Engineer: The target is the stress-induced morphogen from Pseudomonadota.

Target sequence: MNINQARITRFESDLRSAFQVGHLHIEDESHLHAGHAGAASGGGHFKLTIVAPEFEGMTKVARHRAIYAALNSHFPDAIHALTILAYTPSESTH

Starting nanobody (VHH) sequence: QVQLVETGGGLVQPGGSLRLSCTASGFTISDYKMNWVRQAPGKGLEWLSSISPGSDTTTYADSVKGRFTISRDNAKNTLYLQMNSLQPDDTAVYFCARNDGPSPYEATMYWGQGTQVTVSS

Computed backbone of the complex, before any changes:
Amino acid sequence: MNINQARITRFESDLRSAFQVGHLHIEDESHLHAGHAGAASGGGHFKLTIVAPEFEGMTKVARHRAIYAALNSHFPDAIHALTILAYTPSESTH
Amino acid sequence: QVQLVETGGGLVQPGGSLRLSCTASGFTISDYKMNWVRQAPGKGLEWLSSISPGSDTTTYADSVKGRFTISRDNAKNTLYLQMNSLQPDDTAVYFCARNDGPSPYEATMYWGQGTQVTVSS
Repeated sequence: MNINQARITRFESDLRSAFQVGHLHIEDESHLHAGHAGAASGGGHFKLTIVAPEFEGMTKVARHRAIYAALNSHFPDAIHALTILAYTPSESTH
Repeated sequence: QVQLVETGGGLVQPGGSLRLSCTASGFTISDYKMNWVRQAPGKGLEWLSSISPGSDTTTYADSVKGRFTISRDNAKNTLYLQMNSLQPDDTAVYFCARNDGPSPYEATMYWGQGTQVTVSS
């Protein structure tokens, strides 16, 4: 069992509870840091891409803070580094 | 490779002072925007203070302005938070964070493990 896959499942659940997610992808980037981070003592490196209407009218700082509020219970144990790409539906142009 | 270790927390009486330290390894602290963030019991993360790369431009949340001072010692690769006039509402875990701010690529935060500050008589 990969502990970071279990963490991602919990992150996704918390984010979908907080936002009406149009797109959500969480990538484990821990391979860029430590190859032996299978134990719960080491926080992971994650890249989060999220599209949600709740970000309309928010600054980038406000979006990041709302996302950290949704993930609050995972600090500091599960998350050592987090990269956030947070967009409104209108910013997520095709 | 990137690590941030906070020290200097503890128990202090109301009106007291503490100085927190954050020792960085795996990077040069002056190349990045650095931040202090706290998490009070039952509350979310509260952004307290930032210091810009190179120029020592600082910002503060209204809740700590005038009482807290962010600084860094580039020779020791260490970030500081001087906290004065502490009150019970300042009780929290205090985190040091490296901000890879807006870039042509992405925004990333690296977090330390935090240090507990308790303000109580």

Analyst: All the structures and binding outcomes here are computed predictions, not measurements.

Engineer: The first change is T108I in the binder's CDR3, numbering sequentially along each chain. The threonine rests against target T83 and hydrogen bonds to it. What does isoleucine do?

Analyst: The predicted effect is negative relative to the starting design. No reliable bound arrangement emerges, so the new contacts are unknown. Isoleucine keeps threonine's branched shape but lacks its hydroxyl, which suggests that the hydrogen bond matters.

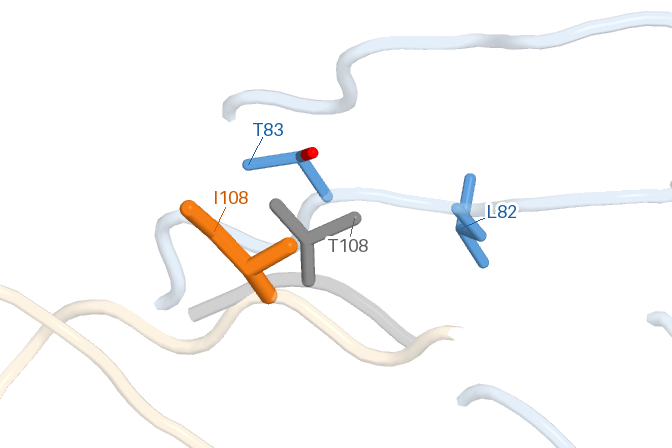
T108I beside target L82 and T83, with the old side chain in gray, the new one in orange and target residues in blue. In every panel, a dashed line is a polar contact in that particular model; the description keeps to bonds found in a majority of the models.

Engineer: Binder Y110, also in CDR3, lies against target H45, H80 and A81. How does Y110R fare?

Analyst: It has a negative predicted effect, and the binder's placement becomes uncertain. A flexible, charged arginine is probably a poor substitute for a flat ring on this patch of histidines and alanine.

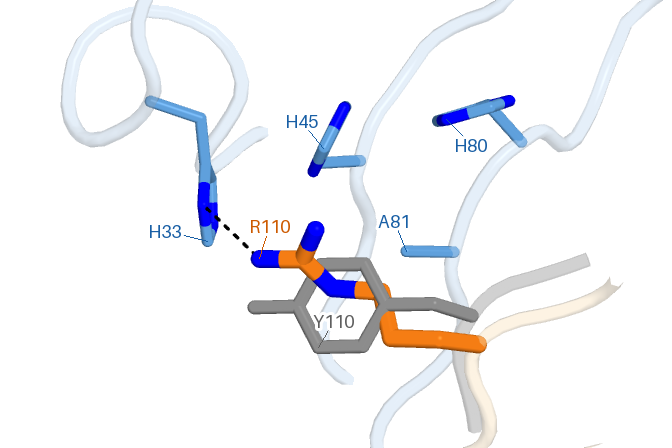
Y110R with target H33, H45, H80 and A81.

Engineer: Back at binder T108, with its hydrogen bond and packing to target T83, what about T108R?

Analyst: The effect is predicted to be negative, with no dependable picture of the complex. Arginine can donate hydrogen bonds, but its polar end sits far from the backbone and may overshoot a partner that threonine reaches easily.

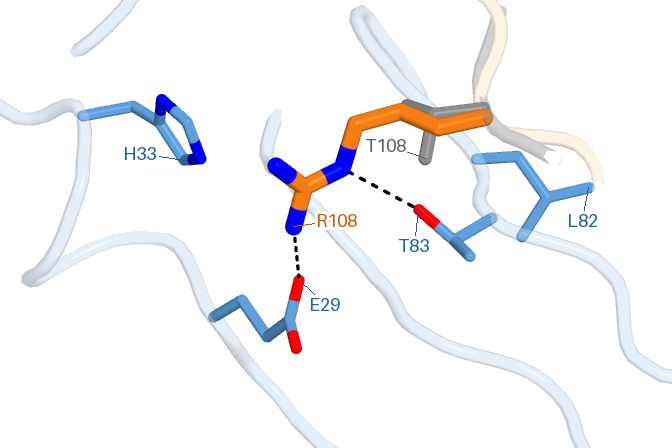
T108R with target E29, H33, L82 and T83.

Engineer: And if T108P replaces that same threonine next to target T83?

Analyst: The prediction is negative, so the starting design stays. How this variant would sit is unclear. In the starting design, binder A107 and M109 pair their backbones with target I84 and L82, and a proline between them could distort that stretch as well as remove the hydroxyl.

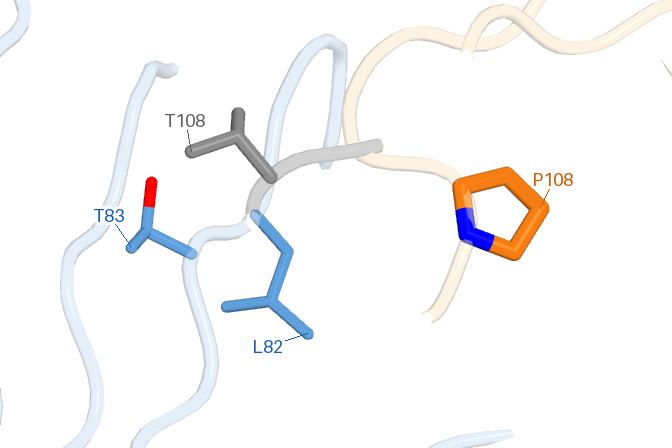
T108P laid onto the earlier design's pose, with target L82 and T83.

Engineer: Binder K33, in CDR1, has no consistent contact with the target. What comes of reversing its charge with K33E?

Analyst: The predicted effect is positive, making this the best design so far. The glutamate has no consistent partner either, so contacts do not explain the gain. A longer-range electrostatic effect is possible, since the target site includes K60, R63 and R65.

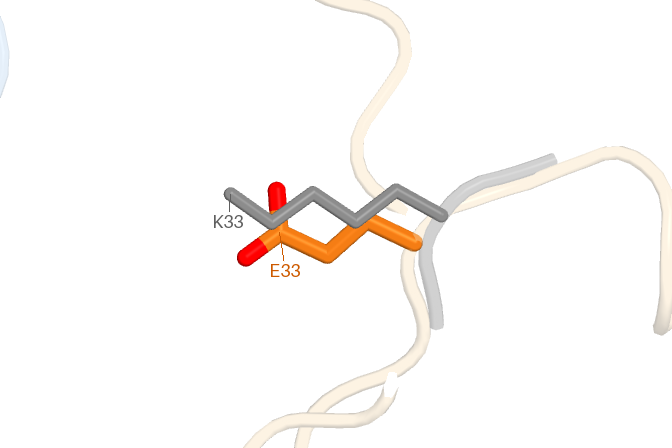
K33E, with no target residue near enough to be drawn.

Engineer: With K33E carried forward, binder Y110 rests on target A81. What does Y110N give?

Analyst: A large negative predicted effect. The binder has no trustworthy placement on the target. Asparagine is short and polar, and probably cannot cover the alanine's methyl group as the ring does.

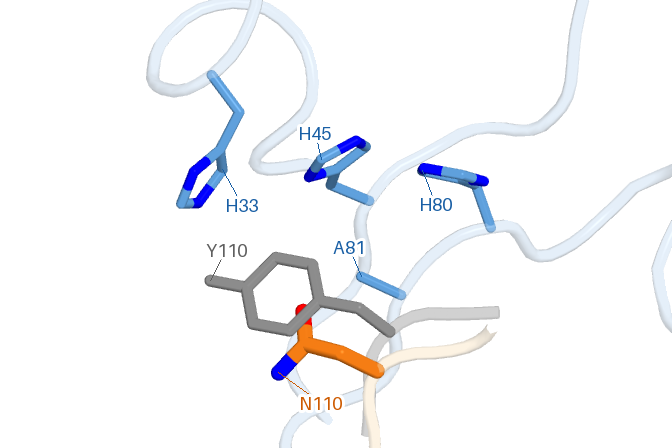
Y110N with target H33, H45, H80 and A81.

Engineer: Another CDR3 tyrosine, Y105, sits against target Y87. How does Y105Q compare with the best design so far?

Analyst: Its predicted effect is negative. Glutamine still lies against target Y87, so the contact survives, but a flexible amide likely offers that aromatic residue a poorer surface than another ring does.

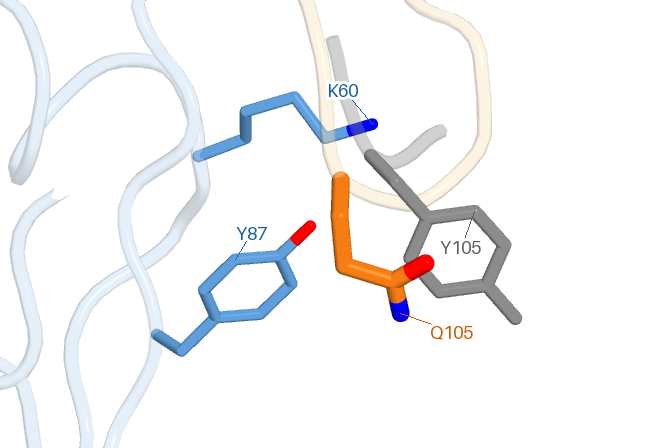
Y105Q with target K60 and Y87.

Engineer: What happens with Y110D, which swaps the ring on target A81 for an aspartate?

Analyst: The predicted effect is strongly negative, and the complex is too uncertain to read contacts from. Neutral asparagine fares similarly, so losing the ring seems a better explanation than the added charge alone.

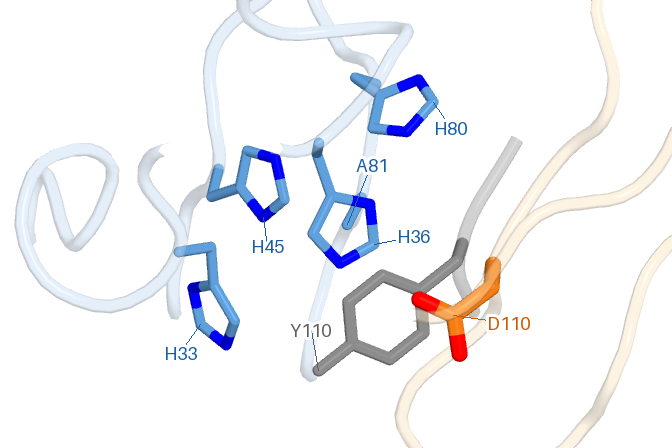
Y110D with target H33, H36, H45, H80 and A81.

Engineer: Binder P102 is in CDR3 but makes no lasting contact with the target. What about P102E?

Analyst: Here the predicted effect is large and positive, and K33E/P102E becomes the best design so far. The glutamate only grazes target K60, while the backbone of binder Y105 gains a hydrogen bond to target H64. Removing proline may let the loop settle more snugly, and an acid near the lysine may help, but this design cannot separate those ideas.

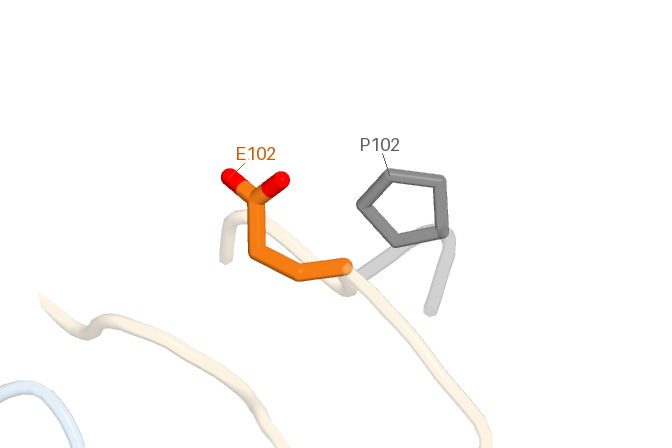
P102E, with no target residue close enough to show.

Engineer: In that design, binder Y105 lies against target Y87 and E91, and its backbone hydrogen bonds to target H64 and the backbone of A86. What does Y105D do?

Analyst: It comes out strongly negative in the predictions. The aspartate merely brushes target K60, I84, L85 and Y87, without the tyrosine's backbone bonds. Binder S103 and E106 also lose their backbone hydrogen bonds to target K60. The ring probably helps position this whole stretch, and an acid may be unwelcome near target E91.

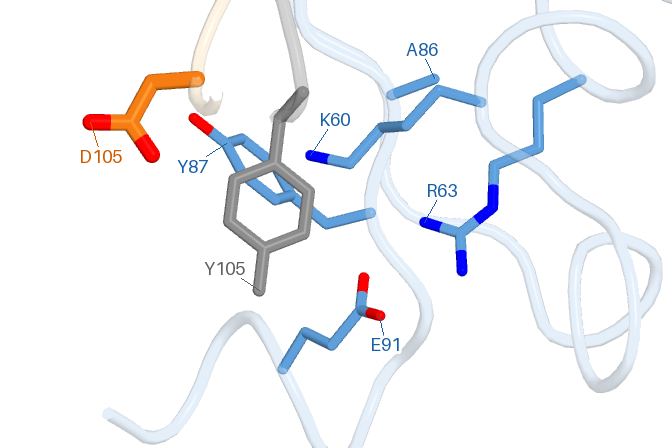
Y105D with target K60, R63, A86, Y87 and E91.

Engineer: Binder G101, in CDR3, makes only glancing contact with target K60. How does G101D turn out?

Analyst: The change has a positive predicted effect, so the best design so far is now K33E/G101D/P102E. The aspartate forms a salt bridge with target K60, although binder M109 stops resting on target Y68. Glycine has no side chain to offer the lysine, and supplying a polar partner apparently outweighs that loss.

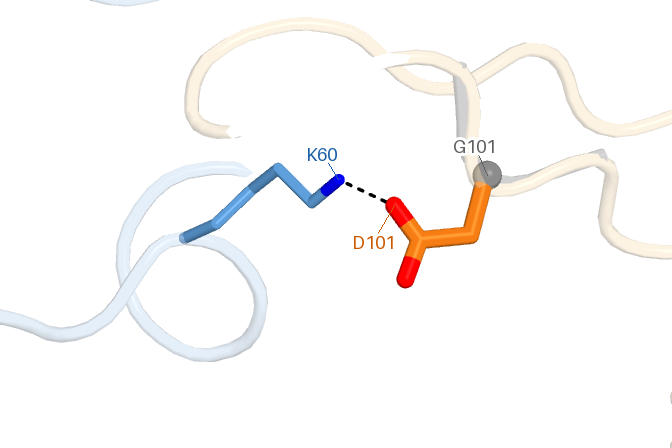
G101D with target K60.

Engineer: Further along CDR3, E106 lies across target T83 and L85, with a backbone hydrogen bond to target K60. What is the result of E106F?

Analyst: A negative predicted effect. Phenylalanine keeps the bond to target K60 and the packing on L85, but not that on T83. Next door, binder Y105 loses its backbone bonds to target H64 and A86. The bulky ring may nudge the loop out of alignment, even though a nearby leucine would seem to suit it.

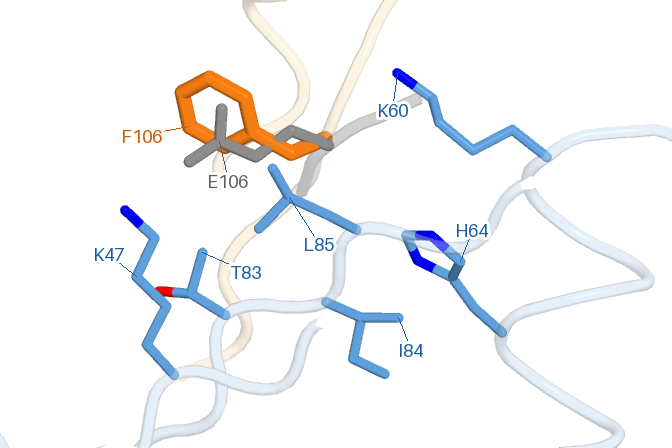
E106F with target K47, K60, H64, T83, I84 and L85.

Engineer: What about Y105D now that G101D is present? The tyrosine still meets target Y87 and E91, with backbone bonds to target H64 and A86.

Analyst: Against the best design so far, the predicted effect is negative. Aspartate stays against target Y87 but loses the E91 contact and those backbone bonds. The loop appears to depend on a ring here in this background too.

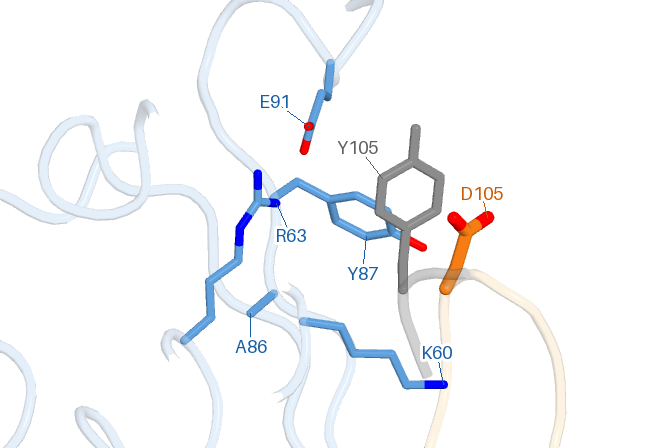
Y105D in the design carrying G101D, with target K60, R63, A86, Y87 and E91.

Engineer: Binder Y110 still rests on target A81. How does Y110E do?

Analyst: The prediction is a negative effect. Glutamate only skims target H45, H80 and A81. It reaches the patch, but presumably lacks the broad face needed to lie against it.

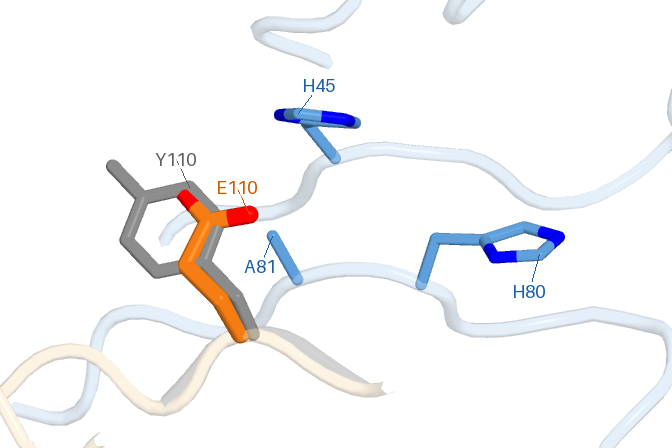
Y110E with target H45, H80 and A81.

Engineer: And Y110R on the best design so far, replacing that same ring over target A81?

Analyst: Its predicted effect is negative, as it is in the starting design. Arginine makes only light contact with target H45, H80 and A81. Binder Q1 now rests on target G35 and binder M109 returns to target Y68, but binder V2 loses its backbone hydrogen bond to target H80. The added packing apparently does not make up for that bond and the ring.

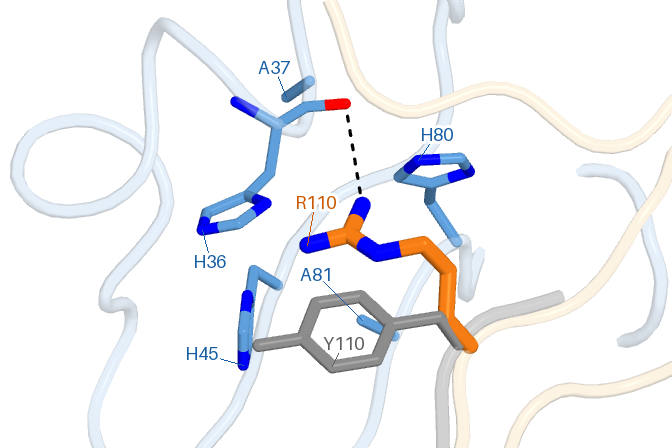
Y110R with target H36, A37, H45, H80 and A81.

Engineer: Binder D101 has the salt bridge to target K60. What does D101S do?

Analyst: The predicted effect is about neutral, and the best design so far keeps D101. Serine hydrogen bonds to target K60 in place of the salt bridge. That suggests a small polar partner for the lysine is enough here, with or without a charge.

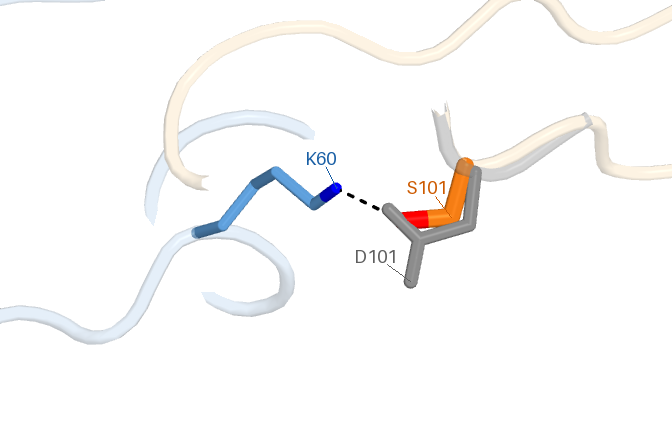
D101S with target K60.

Engineer: What about Y105H? The tyrosine lies against target Y87 and E91 and bonds through its backbone to target H64 and A86.

Analyst: The prediction is essentially unchanged, so Y105 stays. Histidine keeps the packing on target Y87 and E91 and the backbone pairing with A86, though not the bond to H64. Set beside glutamine and aspartate, this points to a flat aromatic ring as the useful feature, and suggests the H64 bond is dispensable.

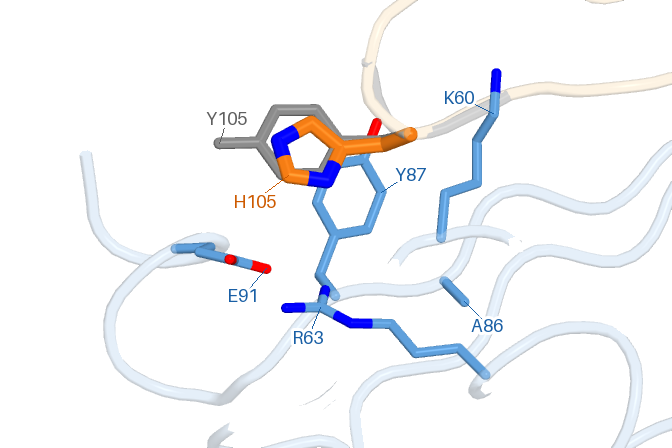
Y105H with target K60, R63, A86, Y87 and E91.

Engineer: Which design is best overall?

Analyst: K33E/G101D/P102E. Its predicted effect relative to the starting design is large and positive, and its interface is modelled with confidence.

Final sequence: QVQLVETGGGLVQPGGSLRLSCTASGFTISDYEMNWVRQAPGKGLEWLSSISPGSDTTTYADSVKGRFTISRDNAKNTLYLQMNSLQPDDTAVYFCARNDDESPYEATMYWGQGTQVTVSS

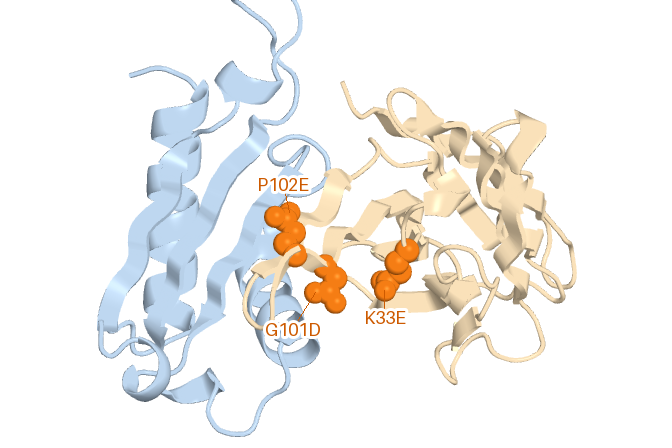
The whole final complex, with the target in pale blue, the binder in pale orange and the K33E/G101D/P102E side chains as orange spheres.

Engineer: What does this target want from a binder?

Analyst: The predictions favor a binder that runs alongside the target's strand, pairing the backbones of binder Y105, A107, M109 and W111 with target A86, I84, L82 and H80, respectively. Binder framework residues L45, W47, F95 and W111 add hydrophobic packing across target R65, Y68, F75 and P76, while binder V2 and Q39 hydrogen bond to target H80 and N72. None of these designs varies those framework positions, so their preferences remain open.

In the binder's CDR3, the favored side chains are a ring at 105, either tyrosine or histidine, against target Y87 and E91; threonine at 108 for target T83; and tyrosine at 110 over target A81. Target K60 is well served by aspartate or serine at binder 101. Glutamate is preferred to proline at binder 102 and to lysine at binder 33, though direct contacts say little about why.

The predictions argue against glutamine or aspartate at binder 105, phenylalanine at 106, isoleucine, arginine or proline at 108, and arginine, asparagine or either acid at 110. Negative charge is therefore favored only in particular places, such as near target K60, and not at the expense of the rings that lie against the target.